Scientist: The target is a xylanase inhibitor N-terminal domain-containing protein from the BOP clade, possibly just one domain of it.

Target sequence: MESKLQIISAFLLLFCLCRRGEALCSLSDLVVTQTTVPGQIADEPFYHVTVENRCICTQTDVKLSCAGFDSPMHVDPSIIRRDGDLCTLNDGGPVTNDRTVSFYYAGKTRVSFAPVSSTISCS

Starting nanobody, numbered sequentially like the target: QVQLQESGGGSVQAGGSLKLSCAASGRTISTYIIGWFRQAPGQDREFVATIDYSGRTYYADSVKGRFTISRDNAKNTGYLQMNSLKPEDTAVYYCAAFFSGPTRPGEELFYWGQGTQVTVSS

A model of the two together, with the target as the first chain:
């Protein structure tokens, strides 16, 4: 016969494993990758930016830091829109798991896009 | 898995005109930005023009007023009308298609064509 202590211990381990299997979704699950594209626009380097959500929960109202973002080539404001030193990604729309948002810009210096805020929605 | 094929290159005297085409296959590029770039020997690839999905255009200063980018989404094709050509326009011209917006991780979002030679003699 298994002791009550062994049964309680097995239950606690199962509870801990369940909690470990559901990592909290956070802003750090928004991963920004930026690469150069061959060629120049108005003598300025040309960049490709992707913002990936690695969390199973959807992130909305994503804001990125974007100081110095001033592209001579038009960038669709519904994809990324600057207001001061903050940029709104995807018009505040959702970035779901297994989805990215992609955009391109030109600039004299590489902009340090970094996630600043989001609203996390777990179903 | 977009393939881009340029055509319409060739030799022309200064002051002449050429029209380049960029035919896409593999998938519809109607939601892509179409761009033209060029590269002369020993130089970096240089931006020429872009046209977005809404028809908004952007030109390098060196070609503004002489070149016109356009697209025909029904034919899945972009165009570059080059007028008043100069010897300094001599280059290999590359079509590009690139996507902005929501997509999947790891998808190829920027495609280059094989290039077409344009030679402008004085």
């Amino acid at each position: 016969m298994e002791s009550k202590l062994q049964i309680i211990s097995a239950f606690l381990l199962l509870f801990c494993l369940c909690r470990r299997g559901e990592a909290l979704c956070s802003l750090s699950d928004l991963v920004v990758t930026q690469t150069t594209v061959p060629g120049q626009i108005a003598d300025e380097p040309f960049y490709h930016v992707t913002v990936e959500n690695r969390c199973i929960c959807t992130q909305t109202d994503v804001k990125l830091s974007c100081a110095g973002f001033d592209s001579p080539m038009h960038v669709d404001p519904s994809i990324i829109r600057r207001d001061g030193d903050l940029c709104t990604l995807n018009d505040g729309g959702p970035v779901t798991n297994d989805r990215t948002v992609s955009f391109y810009y030109a600039g004299k210096t590489r902009v340090s896009f970094a996630p600043v805020s989001s609203t996390i929605s777990c179903s | 898995q977009v393939q881009l094929q340029e055509s319409g290159g060739g030799s022309v005297q200064a002051g002449g005109s050429l029209k380049l085409s960029c035919a896409a296959s593999g998938r519809t590029i109607s939601t892509y930005i179409i761009g033209w770039f060029r590269q002369a020997p020993g130089q970096d690839r240089e931006f020429v023009a872009t046209i977005d999905y809404s028809g908004r255009t952007y030109y390098a200063d060196s070609v503004k007023g002489r070149f016109t980018i356009s697209r025909d989404n029904a034919k899945n094709t972009g165009y570059l009308q080059m007028n008043s050509l100069k010897p300094e326009d001599t280059a290999v011209y590359y079509c590009a298609a690139f996507f902005s917006g929501p997509t999947r991780p790891g998808e190829e979002l920027f495609y280059w064509g094989q290039g077409t030679q344009v030679t402008v003699s004085s």

Colleague: Every structure and every verdict on binding here comes from computation, not measurement.

Scientist: What does Tyr58Asp+Gly101Arg+Thr103Ser do to the nanobody?

Colleague: It is predicted to diminish binding sharply. In the parent sequence, CDR2's Tyr58 rests against target Ile41, Pro72 and Met73, while CDR3's Gly101 and Thr103 pair their backbones with target Ser102 and Thr100. The variant has no reliable placement. Putting charge against nonpolar residues or crowding the paired strand could be responsible.

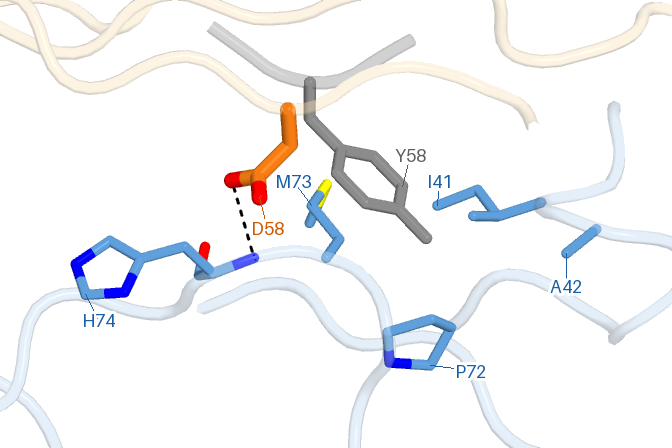
Tyr58Asp near target Ile41, Pro72 and Met73, with the old side chain gray, the new one orange and target residues blue. These views use one predicted model apiece and draw its polar contacts as dashes; the discussion ignores those that don't recur across predictions.

Scientist: And Asp52Thr+Arg104Lys+Leu109Phe?

Colleague: That is expected to reduce affinity greatly. Phe109 keeps Leu109's contact with target His48 and adds Ser102, but loses the backbone hydrogen bond to target Tyr104. Lys104 only grazes the target, and Thr52 makes no lasting contact. The binder shifts, breaking CDR2's hydrogen bonds to target His74 and Asp76.

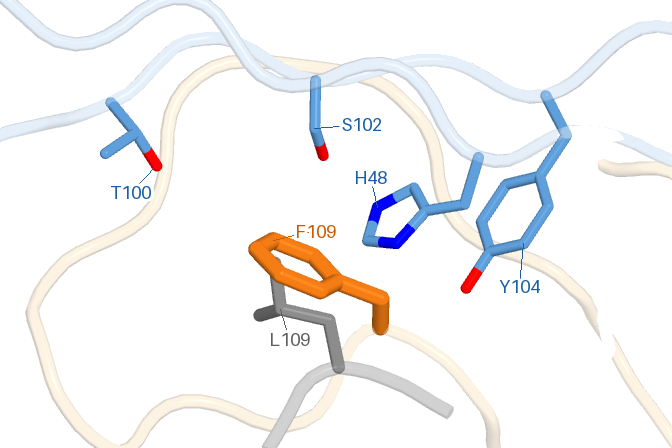
Leu109Phe beside target His48, Ser102 and Tyr104.

Scientist: What about Phe99Leu?

Colleague: Predicted binding is essentially unchanged. This CDR3 residue bonds to target Ser102 through its backbone either way, so the ring seems dispensable. The parent sequence stays.

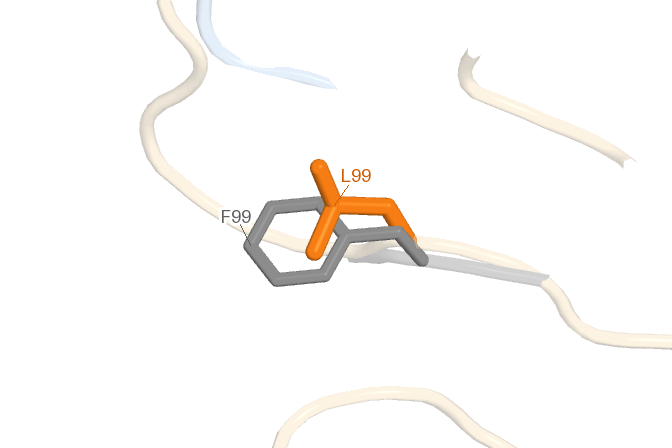
Phe99Leu, with no target residue close enough to draw.

Scientist: How does Tyr58Trp+Phe110Val fare?

Colleague: The pair is expected to reduce affinity. Trp58 trades target Pro72 for Glu44 and Ala106. In CDR3, the smaller Val110 keeps target Tyr104 but no longer reaches Val37. Hydrogen bonds from binder Arg56 and Leu109 also disappear, and either swap could be the cause.

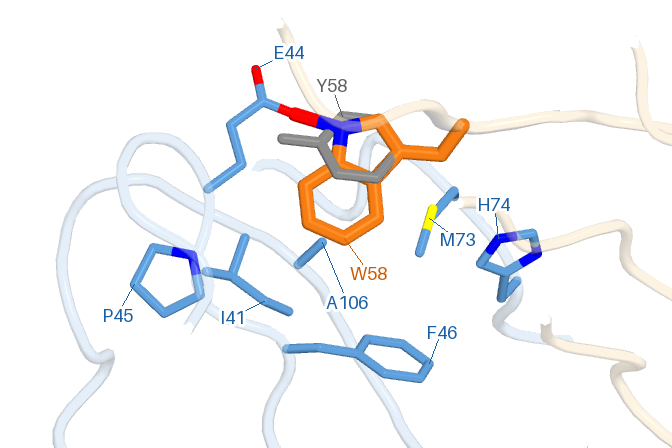
Tyr58Trp near target Ile41, Glu44, Met73 and Ala106, with the old binder laid onto the new pose.

Scientist: Phe98Glu+Arg104Ser?

Colleague: This variant is predicted to diminish binding severely. CDR3's Phe98 lies against target Phe46 and Tyr104, where a carboxylate would probably be costly to bury. Ser104 removes a positive charge near target Arg99, but without a dependable model I cannot separate the effects.

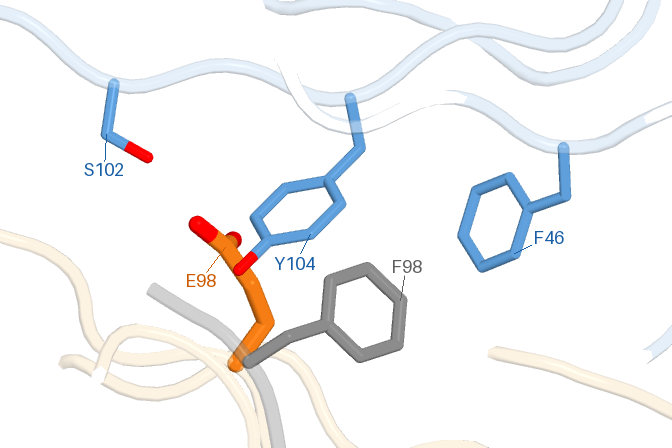
Phe98Glu near target Phe46 and Tyr104, with the variant laid onto the earlier pose.

Scientist: Phe110Gln on its own?

Colleague: It is expected to enhance affinity, and it becomes the parent sequence. The ring's packing on target Val37 and Tyr104 gives way to a hydrogen bond with Tyr104, while binder Phe98 takes up contact with Val37. Some contacts elsewhere go, including Leu109's backbone bond, but a polar partner for that tyrosine seems worth the trade.

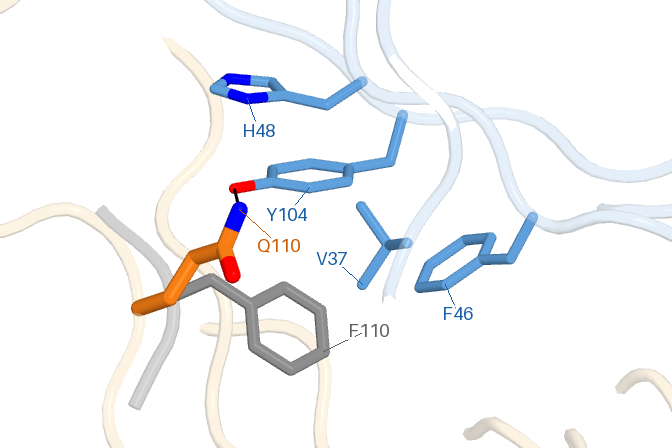
Phe110Gln among target Val37, Phe46, His48 and Tyr104.

Scientist: Then Phe98Pro?

Colleague: It is predicted to diminish binding drastically, leaving no trustworthy complex. Proline cannot span target Val37, Phe46 and Tyr104 as phenylalanine does, and it may also distort the base of CDR3.

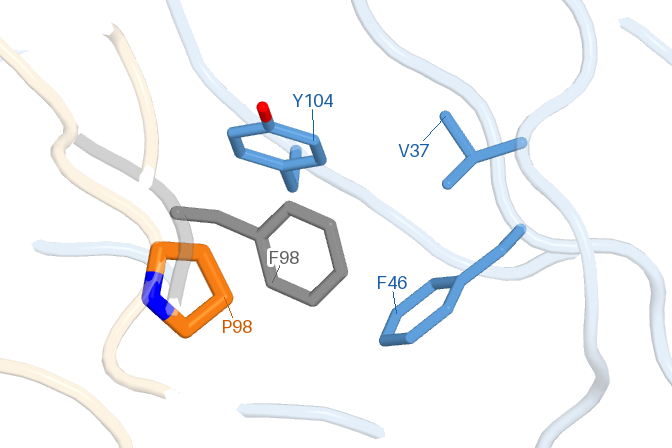
Phe98Pro facing target Val37, Phe46 and Tyr104.

Scientist: What happens with Arg56Lys+Tyr58Arg+Thr103Ser?

Colleague: Together they are expected to reduce affinity. Lys56 gains a hydrogen bond to target Pro72's backbone, Ser103 adds one to target Thr100, and Arg58 replaces tyrosine's hydrogen bond to target Glu44 with a salt bridge. However, position 58 stops packing against Pro72 and Ala106, and binder Thr50 leaves target Phe46. Exposed polar bonds may not repay that lost packing.

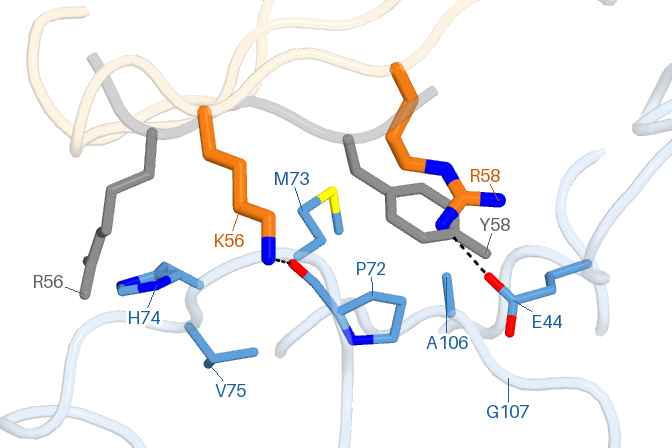
Tyr58Arg and Arg56Lys near target Glu44, Pro72, Met73 and His74.

Scientist: And Phe98Glu alone?

Colleague: By itself it is expected to reduce affinity steeply, again with no reliable placement. This isolates the swap, and suggests that the hydrophobic patch of target Val37, Phe46 and Tyr104 tolerates a charge poorly.

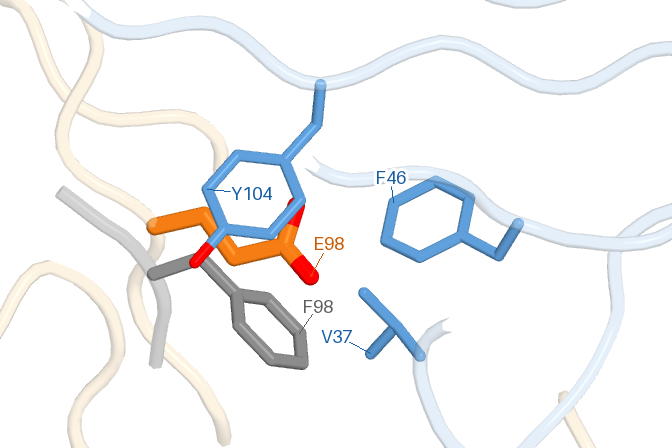
Phe98Glu beside target Val37, Phe46 and Tyr104.

Scientist: How about Thr50Ser+Phe98His+Gly101Val?

Colleague: The combination is predicted to diminish binding heavily, and its pose is uncertain. CDR2's Thr50, which touches target Phe46, loses a methyl group. His98 is more polar than the ring it replaces, and Val101 adds bulk where the backbone meets target Ser102. Any of these could contribute.

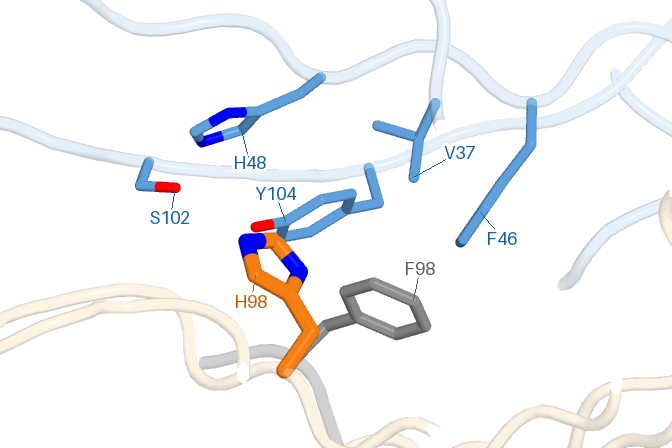
Phe98His near target Val37, Phe46 and Tyr104, with the variant laid onto the earlier pose.

Scientist: Thr103Ile+Arg104Thr+Gln110Phe?

Colleague: That is expected to reduce affinity. Ile103 keeps the backbone pairing with target Thr100 and adds packing, while Thr104 removes the like charge near target Arg99. Phe110 touches target Val37, Phe46 and Tyr104 but gives up glutamine's hydrogen bond. I suspect that reversal, given the earlier single swap.

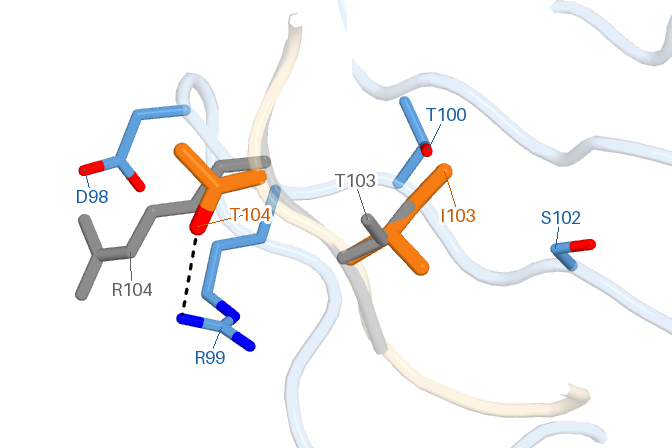
Thr103Ile and Arg104Thr near target Asp98, Arg99 and Thr100.

Scientist: What does Phe98His+Arg104Pro give?

Colleague: It is predicted to diminish binding greatly, with no credible docking. Histidine again replaces the nonpolar ring against target Val37, Phe46 and Tyr104. Proline removes the charge near target Arg99 but constrains CDR3, so the blame may be shared.

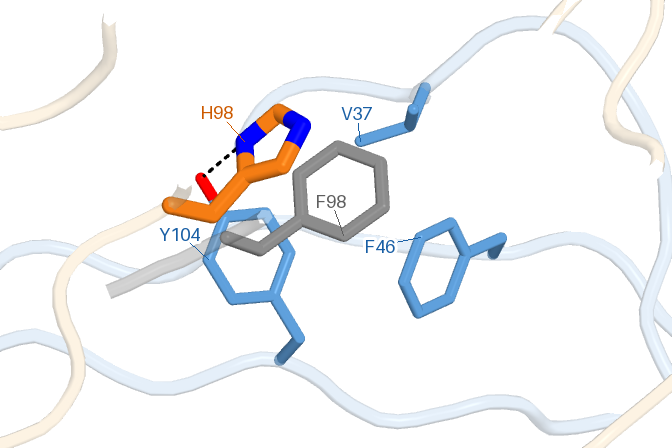
Phe98His against target Val37, Phe46 and Tyr104.

Scientist: And Ser100His+Gly101Lys+Leu109Met?

Colleague: These are expected to reduce affinity sharply, and the binder finds no settled position. Ser100 and Leu109 only brush the target strands, while Gly101 pairs with target Ser102. Larger side chains may not fit there, although Gly101 never changes alone.

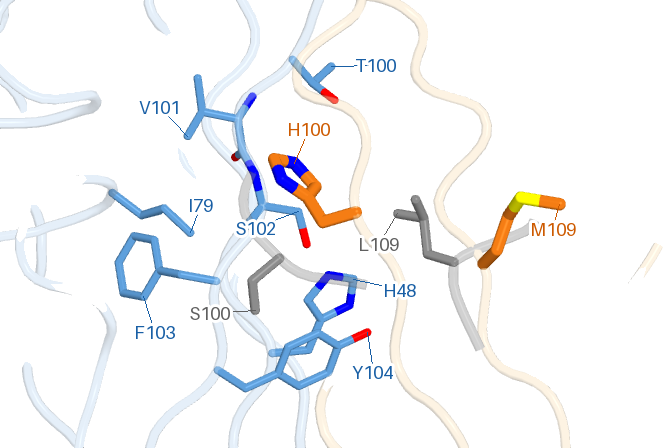
Ser100His and Leu109Met near target His48, Ser102, Phe103 and Tyr104, with the variant laid onto the earlier pose.

Scientist: Ile33Asn+Phe98Ile+Pro102Ala?

Colleague: This set is predicted to diminish binding severely, leaving the arrangement unresolved. CDR1's Ile33, which lies against target Met73 and Tyr104, turns polar. Position 98 stays hydrophobic but loses its flat ring, and Pro102, which scarcely meets the target, gives way to a more flexible residue. Lost packing is a plausible cause.

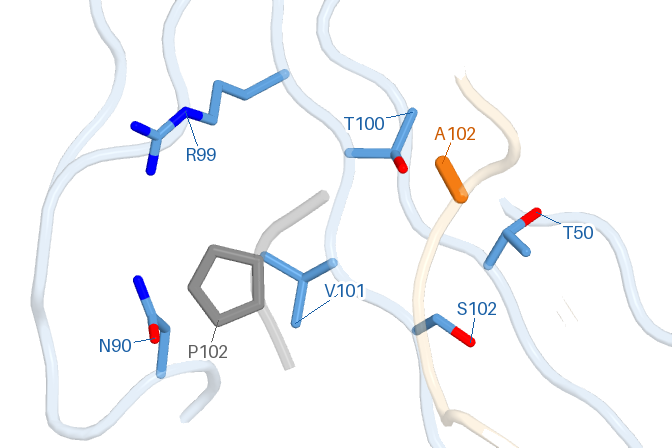
Pro102Ala near target Asn90, Thr100 and Val101, with the variant laid onto the earlier pose.

Scientist: What about Tyr53His?

Colleague: Expected affinity stays about level, so the parent sequence stands. Tyr53 in CDR2 packs against target Asp76 and hydrogen-bonds to it, whereas histidine hardly reaches it. That contact may matter little, or rearranged framework contacts may compensate.

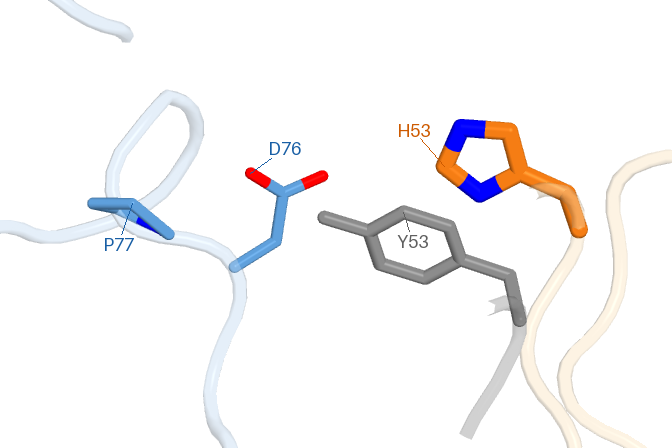
Tyr53His near target Asp76 and Pro77.

Scientist: And Tyr53Met+Arg104Ser?

Colleague: The pair is predicted to boost binding and is carried forward. Met53 lets go of target Asp76, while binder Thr50 and Asp52 gain hydrogen bonds to target His74, and Arg56 gains one to target Val75's backbone. Ser104 removes the like charge beside target Arg99. Less repulsion and a resettled CDR2 could both help, but neither swap is isolated.

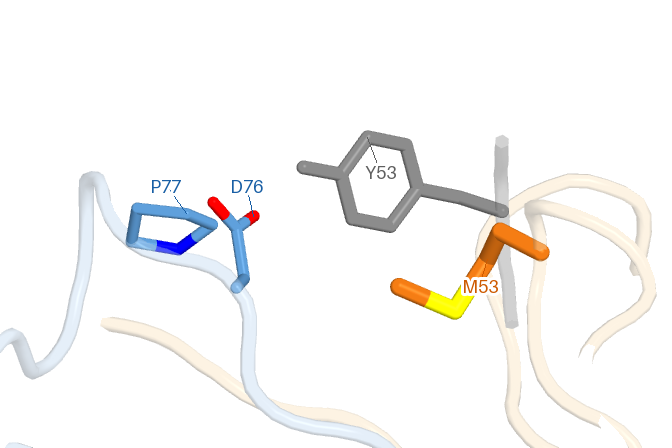
Tyr53Met beside target Asp76 and Pro77.

Scientist: What comes of Phe99Arg+Thr103Val+Leu109Val?

Colleague: They are expected to enhance affinity, giving a new parent sequence. Binder Arg99 remains as peripheral as the phenylalanine. Val103 loses threonine's extra hydrogen bond but keeps the backbone pairing with target Thr100. Val109 and binder Ser100 both gain hydrogen bonds involving backbone atoms with target Tyr104. Valine favors extended backbones, so CDR3 may sit better along the target strand, though no single swap can take the credit.

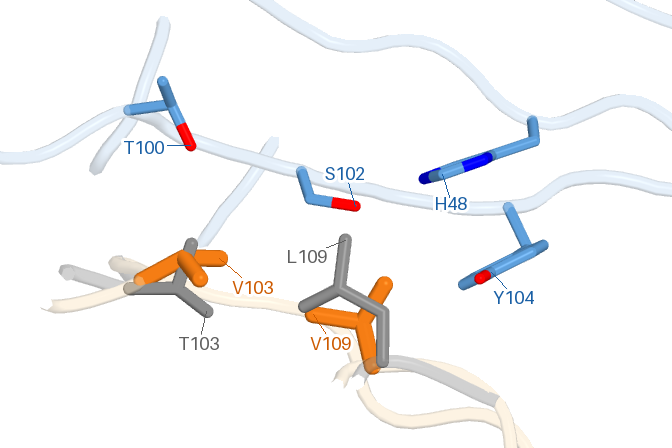
Thr103Val and Leu109Val near target His48, Thr100, Ser102 and Tyr104.

Scientist: Which design is best overall?

Colleague: That one, carrying Tyr53Met+Phe99Arg+Thr103Val+Arg104Ser+Leu109Val+Phe110Gln. It is predicted to bind far better than the start, with a confidently modelled interface.

Final sequence: QVQLQESGGGSVQAGGSLKLSCAASGRTISTYIIGWFRQAPGQDREFVATIDMSGRTYYADSVKGRFTISRDNAKNTGYLQMNSLKPEDTAVYYCAAFRSGPVSPGEEVQYWGQGTQVTVSS

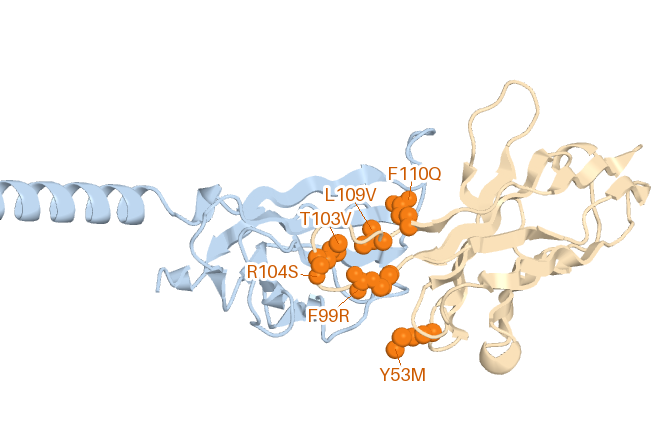
The whole final complex, with the target pale blue, the binder pale orange and the changed side chains as orange spheres.

Scientist: So what does this target want from a binder?

Colleague: The predictions favor hydrophobic cover for target Val37, Phe46 and Tyr104, centered on binder Phe98 and flanked by Ile33 and framework Phe37, Phe47 and Trp112. They favor CDR3 pairing its backbone with target Thr100 and Ser102, using glycine at binder position 101 and valine at 103, with another valine at 109.

Around that core, they favor Gln110 hydrogen-bonding to target Tyr104 and His48, and a small, neutral Ser104, which bonds to target Arg99 in the final model. In CDR2, Tyr58 covers target Met73 and Ala106, while polar Thr50 and Asp52 engage target His74. Binder positions 53 and 99 appear permissive.

The clearest thing to avoid is replacing Phe98, especially with glutamate or proline. On weaker evidence, from combined swaps only, the predictions also disfavor bulk at binder position 101, replacing Tyr58, and a positive charge facing target Arg99.